# Designing a minibinder against HpaR

The target is HpaR, the homoprotocatechuate degradation operon regulator from Alphaproteobacteria. The sequence used may represent a single domain of the protein.

Target sequence: MTTPDPDRPDAGARTRPDLPETSRSLPIVMLRARETMMAPIRQMLQKVDVTEQQWRVLRVLDERGTLDPKDLAQAACLLNPSLTRIMQHLERKGLIRRKDHPSDRRKVLLDITPEGVALLRAAAPESQAIFARLEEQLGRDKVERLLDLLNELSGLELD

Starting binder, 64 residues: PPFNPWAFDIFLLKLSMYLENKAEFLKLVEEDEDDIDEEELEKLIEEFEEEFEKPYERFKKAQQ

Co-folded model of the target and the binder:
Amino acid sequence: MTTPDPDRPDAGARTRPDLPETSRSLPIVMLRARETMMAPIRQMLQKVDVTEQQWRVLRVLDERGTLDPKDLAQAACLLNPSLTRIMQHLERKGLIRRKDHPSDRRKVLLDITPEGVALLRAAAPESQAIFARLEEQLGRDKVERLLDLLNELSGLELD
Amino acid sequence: PPFNPWAFDIFLLKLSMYLENKAEFLKLVEEDEDDIDEEELEKLIEEFEEEFEKPYERFKKAQQ
């Protein structure tokens, strides 16, 4: 039950060379959407004692297997110096390990440990429940289209 | 070259990512009480500064 306020100035009648509304700014909308998704995920992660950034590292290694630090940082959406410190932390916790590169001993390779896999499995039921709630609210078709579009966006070169 | 109306918003997105990465980095340096080599720490901090400068320079160029 809302009626237009007749005393309100009609902003739509003016030429505005300004920036787009924040609701139509793709970078801002992505920040807002990220926070919506991450709120329940952060609560889940407290129960397994890892941060979101650490979780991304474990997830990527579990999915892709052994990686060098540069590929891992890129896949986990981390800055290289951030990954370096996270690697040390996760290795201390026994959740990842270093491996020798088969053809170049100067290179460090990283892999998830059985303890790291167990941590991911302990969180999996709640992670799946969070995703299920998203599907219930948007519908599976919209979730799939959103994923396709975001993956396509991620592949663009906008520089 | 035309003005990019999203340039500031893109910079803000990258700044947010930078700040989140740096916050956890500093927290881990403090919490772990490990002897991080002072030279290694200085190198990592310099790398963080470089990661901030790249998007800032692109933002400045887009405003010209």

The site runs from a largely nonpolar patch at target Leu26, Pro27 and Leu31, past Gln53 and the Leu79 loop, to a helix bearing Ser82, Arg85 and His89. The binder meets it with two helices and their connecting loop.

All structures and binding effects here are computed, not measured, and may be mistaken. Each variant is compared with its parent, the best design up to that point, and edits are dropped unless they are said to carry forward.

## Tryptophan 6 to phenylalanine

This edit is predicted to leave binding about the same. Trp6, in the binder's first helix, rests on target Leu26 and Pro27, whereas the smaller phenylalanine makes no lasting contact. That packing therefore seems to contribute little, and the parent stays in place.

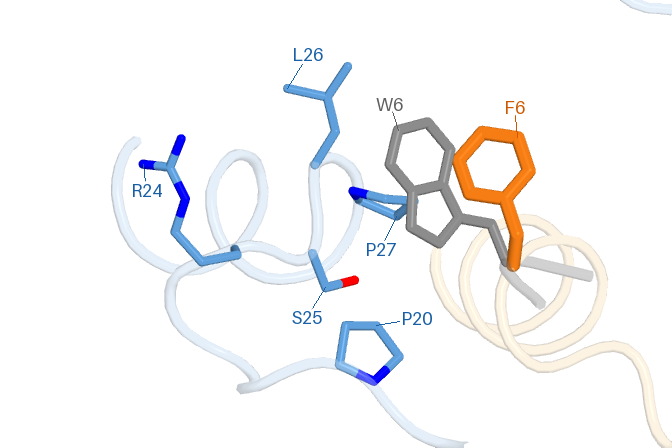
Tryptophan 6 to phenylalanine beside target Leu26 and Pro27, with the old side chain gray, the new one orange and target residues blue. Only one of the repeated predictions is pictured each time, with dashes for its possible hydrogen bonds; a bond that most other predictions lack is treated as absent in the text.

## Proline 5 to glycine

Glycine here is predicted to diminish binding, and the variant has no reliable docking position. Binder Pro5 only grazes target Leu19, so lost contact explains little. Glycine's flexibility may loosen the start of the first helix.

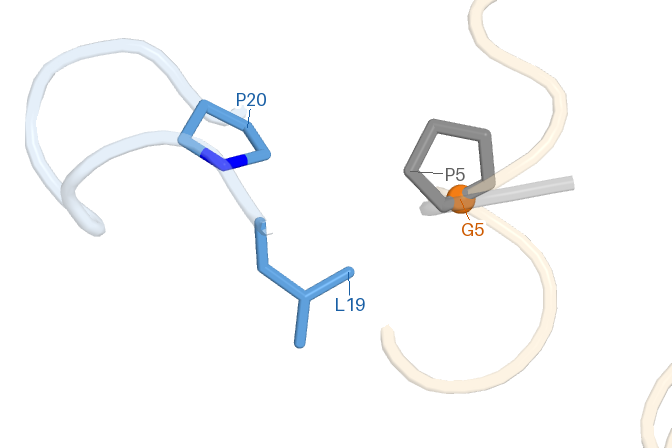
Proline 5 to glycine near target Leu19 and Pro20.

## Isoleucine 10 to methionine, glutamate 20 to aspartate, glutamate 40 to glutamine and phenylalanine 48 to methionine

Together these edits are predicted to diminish binding, leaving the placement uncertain. In the parent, Ile10 brushes target Pro27, Glu20 pairs with target Arg34, and Glu40 hydrogen-bonds to target Gln88. Binder Phe48 lies against target Leu79, Pro81 and Ser82. Losing its flat ring could be costly, but the effects cannot be separated.

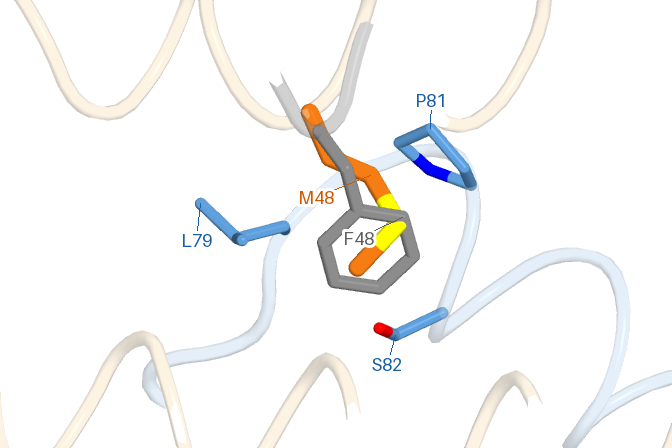
Phenylalanine 48 to methionine beside target Leu79, Pro81 and Ser82.

## Aspartate 9 to asparagine, isoleucine 10 to tryptophan and aspartate 34 to tryptophan

This combination is predicted to diminish binding sharply, with no dependable model of the complex. Binder Asp9 hydrogen-bonds to target Ser25 and sits against Pro27 and Ile28. Neutral asparagine may weaken that bond, and tryptophan at position 10 may crowd target Pro27. Binder Asp34, in the loop, has no stable contact to lose.

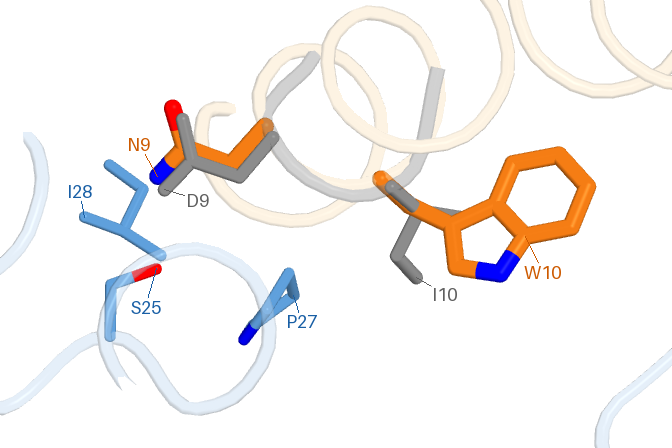
Aspartate 9 to asparagine and isoleucine 10 to tryptophan, overlaid on the parent's pose near target Ser25, Pro27 and Ile28.

## Phenylalanine 48 to tryptophan

Enlarging this ring is predicted to diminish binding greatly, and the binder's position becomes uncertain. Phe48 reaches from the second helix to target Leu79, Pro81 and Ser82. Tryptophan is also aromatic, so the likely problem is fitting its larger double ring into the same space.

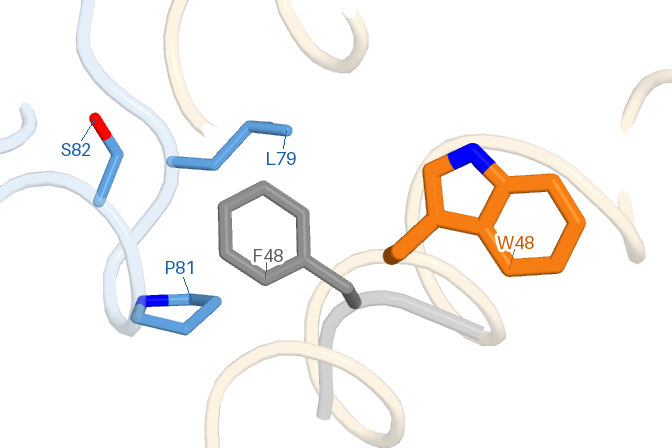
Phenylalanine 48 to tryptophan, overlaid on the parent's pose beside target Leu79, Pro81 and Ser82.

## Leucine 44 to phenylalanine

The variant is predicted to diminish binding and cannot be docked convincingly. Binder Leu44, one turn from Phe48, contacts target Pro81 and Thr84. A rigid ring may follow this surface less well than leucine does.

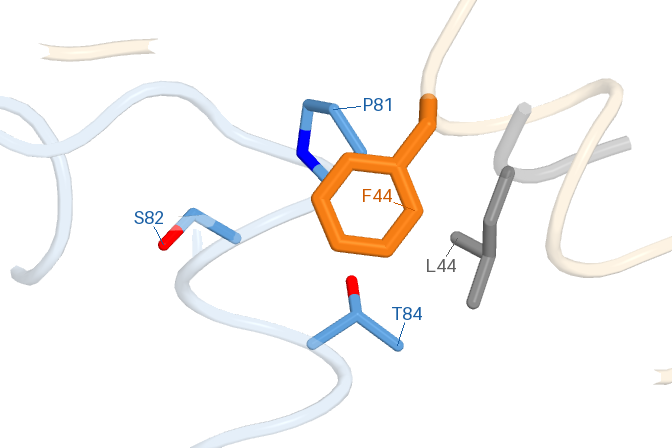
Leucine 44 to phenylalanine, overlaid on the parent's pose near target Pro81 and Thr84.

## Aspartate 32 to tryptophan

Tryptophan at this loop position is predicted to diminish binding severely, and no clear pose emerges. Binder Asp32 forms a salt bridge with target Arg85 and a hydrogen bond with His89. An uncharged ring cannot replace the salt bridge, and its bulk may add to the penalty.

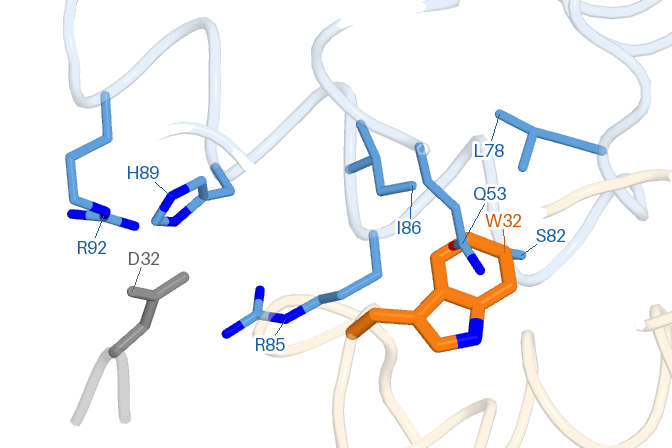
Aspartate 32 to tryptophan, overlaid on the parent's pose near target Arg85, His89 and Arg92.

## Isoleucine 10 to leucine, methionine 17 to phenylalanine, asparagine 21 to glutamine and aspartate 32 to glutamate

These edits are predicted to boost binding, and all four carry forward. Binder Leu10 skims target Pro27 much as isoleucine did. Binder Phe17 keeps methionine's contact with target Leu79 and adds Cys77.

Binder Gln21 retains asparagine's hydrogen bonds to target Ser82 and the Leu79 backbone. One carbon longer, it also bonds to the target's Cys77 backbone and contacts Gln53 and Leu78. Binder Glu32 preserves the salt bridge and hydrogen bond of aspartate, adding packing against target His89 and a backbone hydrogen bond with Arg85. Elsewhere, binder Pro5 now meets target Pro20.

Extending reach while keeping the chemistry plausibly helps, although no single edit can take the credit.

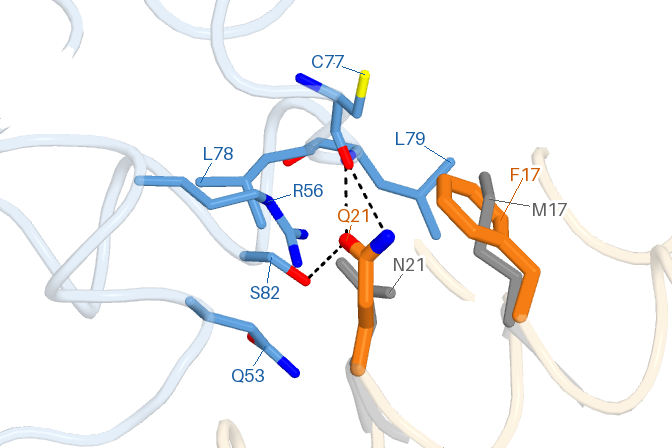
Asparagine 21 to glutamine and methionine 17 to phenylalanine among target Gln53, Cys77, Leu78, Leu79 and Ser82.

## Proline 5 to alanine, glutamate 20 to aspartate and arginine 58 to lysine

This set is predicted to boost binding and becomes part of the parent. Binder Ala5 only brushes target Leu19 and Pro20, and Lys58 loses arginine's salt bridge to target Asp159 in this model. Binder Asp20 keeps a backbone hydrogen bond with target Gln53 but gives up the salt bridge to Arg34.

The shorter acid also no longer sits close to target Glu35 and Glu52. Relief of that repulsion may outweigh the lost contacts, though the variant does not isolate it.

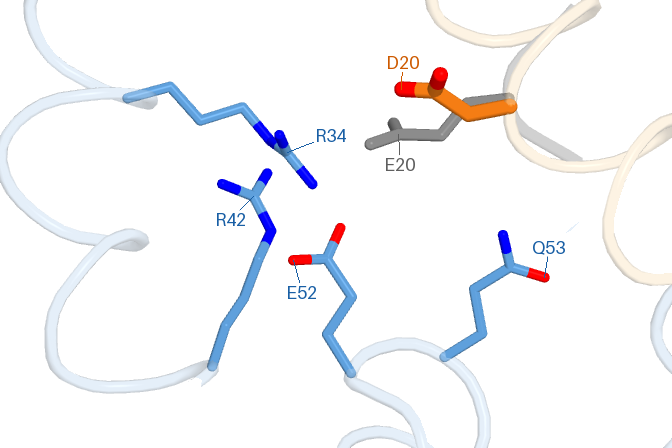
Glutamate 20 to aspartate near target Arg34, Glu52 and Gln53.

## Glutamine 21 to valine, phenylalanine 25 to serine, aspartate 35 to tryptophan and glutamate 47 to isoleucine

The combination is predicted to diminish binding markedly, with no trustworthy pose. Valine's side chain cannot make the hydrogen bonds of binder Gln21, and serine lacks the ring that Phe25 lays against target Arg85. Tryptophan removes the charge pairing binder Asp35 with target Arg92, while isoleucine reshapes the contact with target Pro81. Any of these could contribute.

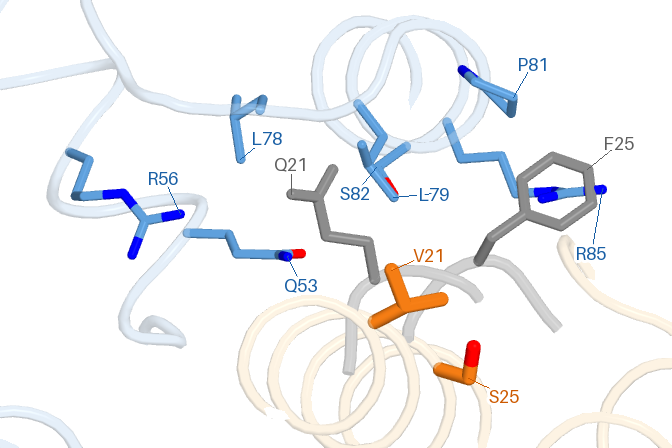
Glutamine 21 to valine and phenylalanine 25 to serine near target Leu79, Ser82 and Arg85.

## Glutamate 47 to aspartate

Shortening this side chain is predicted to diminish binding. Glu47, in the binder's second helix, leans on target Pro81, which aspartate scarcely reaches. The charge is unchanged, so the loss probably reflects reduced packing or aspartate's weaker preference for helices.

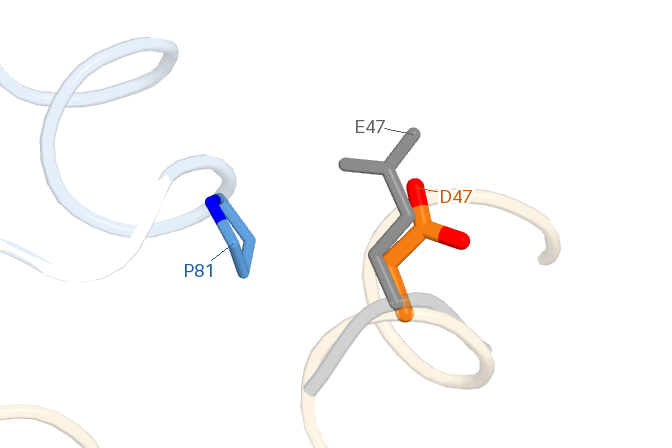
Glutamate 47 to aspartate beside target Pro81.

## Leucine 13 to phenylalanine, leucine 28 to phenylalanine and glutamate 51 to aspartate

These edits are predicted to diminish binding substantially, and the docking is unresolved. Binder Leu13 fits against target Pro27 and Leu31, and binder Leu28 against target Arg85, Ile86 and His89. Rings may overfill either space, while aspartate may fall short of target Leu79, which binder Glu51 touches.

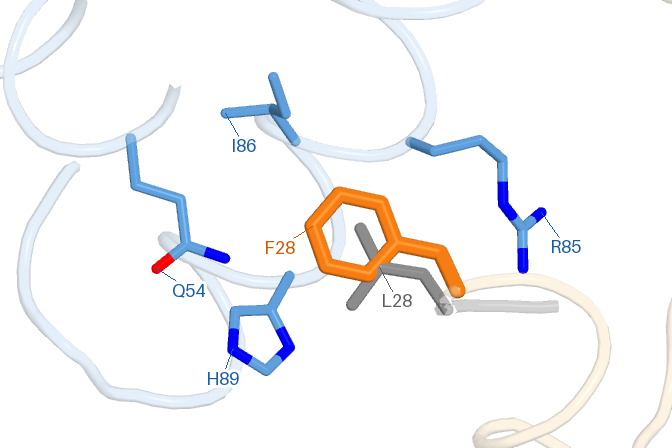
Leucine 28 to phenylalanine near target Arg85, Ile86 and His89.

## Aspartate 9 to serine, serine 16 to tryptophan, leucine 28 to tyrosine and phenylalanine 48 to methionine

This variant is predicted to diminish binding steeply and has no settled pose. The edits at binder positions 9 and 48 alter established contacts with target Ser25 and Pro81, respectively. Tryptophan adds bulk where binder Ser16 just reaches target Leu31, and tyrosine again puts a ring by target Ile86. Crowding is plausible, but its share is unknown.

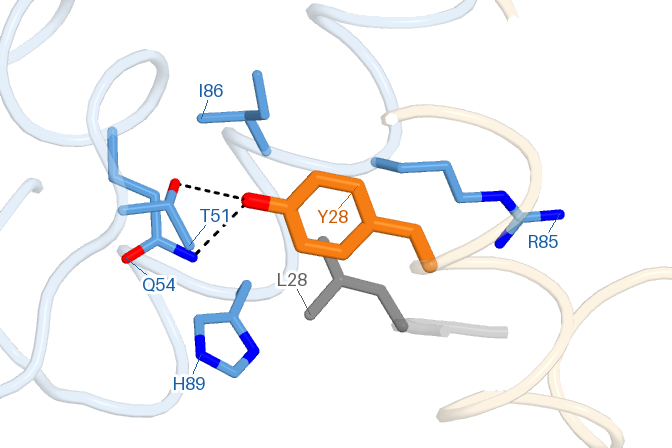
Leucine 28 to tyrosine near target Arg85, Ile86 and His89.

## Glutamate 32 to arginine

Reversing this charge is predicted to diminish binding. The binder loop loses its salt bridge to target Arg85 and its hydrogen bond to His89, and the new arginine lies against the similarly charged target Arg92. Binder Leu44 gains contact with target Arg85, apparently too little to compensate. This basic patch seems to prefer an acid.

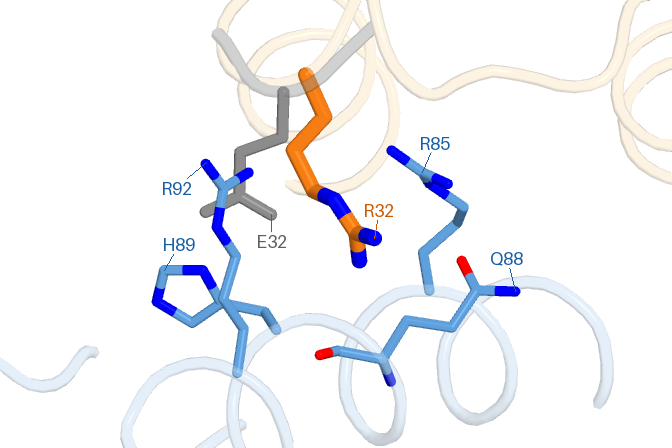
Glutamate 32 to arginine near target Arg85, His89 and Arg92.

## Leucine 13 to isoleucine, glutamate 24 to threonine, phenylalanine 25 to tryptophan and glutamate 32 to serine

Together these are predicted to diminish binding heavily, leaving the pose in doubt. Threonine may be too short for the hydrogen bonds that binder Glu24 makes to target Thr51 and Gln54, and serine removes an acid facing target Arg85. The other edits reshape nonpolar contacts with target Leu31 and Arg85, so no one cause stands out.

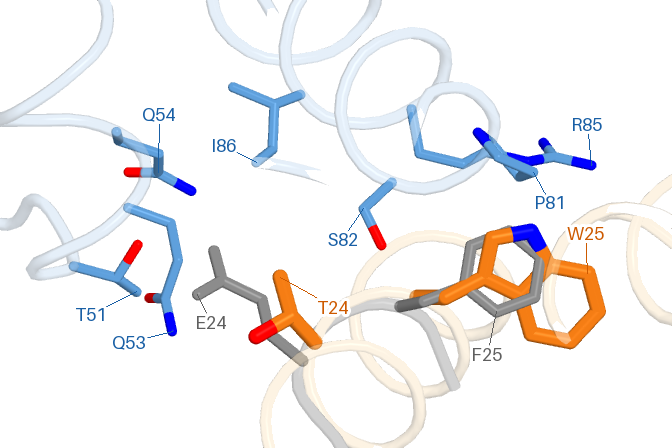
Glutamate 24 to threonine and phenylalanine 25 to tryptophan near target Thr51, Gln54 and Arg85.

## Glutamate 33 to proline

Proline here is predicted to boost binding and carries forward. Neither residue holds a steady contact with the target, so contacts do not explain the gain. Proline may stiffen the binder loop and help position neighboring Glu32.

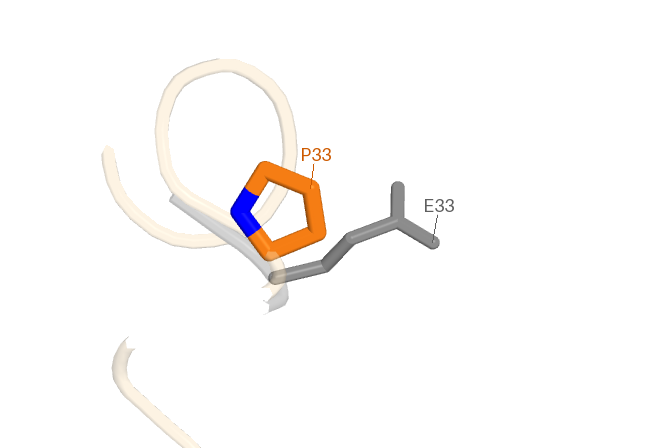
Glutamate 33 to proline, with no target residue close enough to be drawn.

## Isoleucine 36 to tyrosine

This loop edit is predicted to diminish binding. Binder Ile36 lightly touches target Arg85 and Gln88, whereas tyrosine packs against Arg85. The added packing does not account for the result, though the ring might disturb the loop's shape.

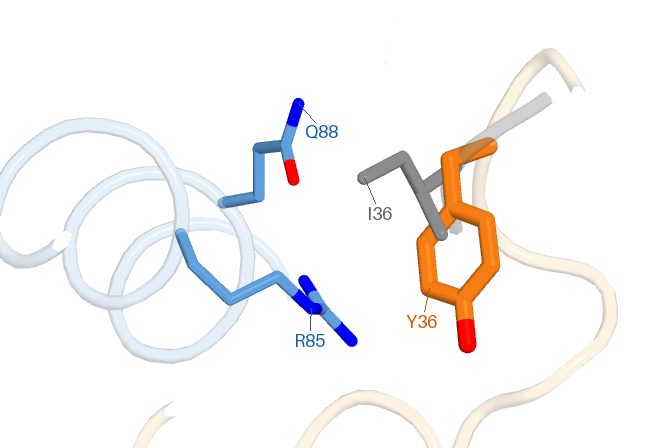
Isoleucine 36 to tyrosine beside target Arg85 and Gln88.

## Glutamate 24 to lysine, phenylalanine 25 to proline, leucine 28 to asparagine and glutamate 32 to lysine

The set is predicted to diminish binding strongly, with no credible placement. It reverses the binder's charges facing target Gln54 and Arg85 and makes the contact with target Ile86 polar. Proline may also kink the first helix. These possible costs cannot be told apart.

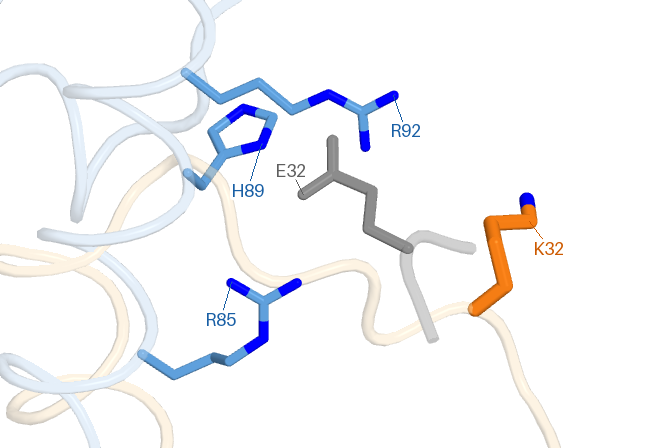
Glutamate 32 to lysine, overlaid on the parent's pose near target Arg85, His89 and Arg92.

## Glutamate 32 to methionine, glutamate 40 to aspartate and phenylalanine 48 to arginine

This variant is predicted to diminish binding by a wide margin, and its pose is unreliable. Methionine cannot form a salt bridge with target Arg85, aspartate may not reach target Gln88, and arginine brings charge to nonpolar target Leu79 and Pro81. Each is a possible cause.

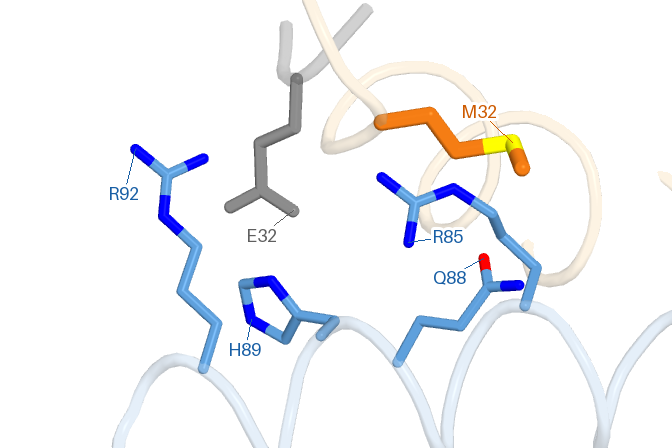
Glutamate 32 to methionine, overlaid on the parent's pose near target Arg85, His89 and Arg92.

## The resulting design

The best design combines Ala5, Leu10, Phe17, Asp20, Gln21, Glu32, Pro33 and Lys58. It is predicted to bind far better than the starting binder, and its interface is modelled with confidence. In this complex, binder Lys58 does form a salt bridge with target Asp159.

Final sequence: PPFNAWAFDLFLLKLSFYLDQKAEFLKLVEEEPDDIDEEELEKLIEEFEEEFEKPYEKFKKAQQ

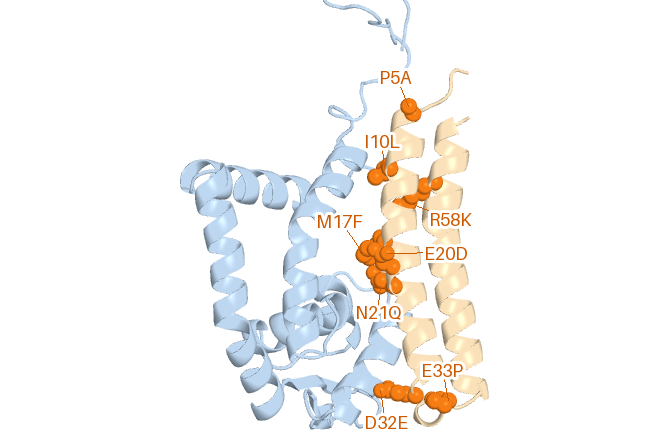
The whole final complex, with the target pale blue, the binder pale orange and side chains that differ from the start as orange spheres.

## What HpaR wants from a binder

The predictions favor acids facing the target's basic patch: binder Glu32 pairs with target Arg85, and binder Asp35 with target Arg85 and Arg92. They also favor nonpolar side chains of matched size, with Phe48 and Leu44 over target Pro81, and a glutamate at binder position 47 long enough to reach that proline.

Support for the first helix comes mostly from combined edits and is less certain. There the models favor Gln21 bonding to the backbone of the target's Cys77–Leu79 loop, Phe17 packing beside it, and Asp9 and Glu24 supplying hydrogen bonds. Binder Leu13, Phe25 and Leu28 provide further packing. Away from direct contact, proline is favored at binder position 33.

The predictions argue against a positive or uncharged bulky residue at binder position 32, larger rings at 36, 44 or 48, and glycine at 5. More contact alone does not ensure better predicted binding: the side chain must also suit the space and charge around it.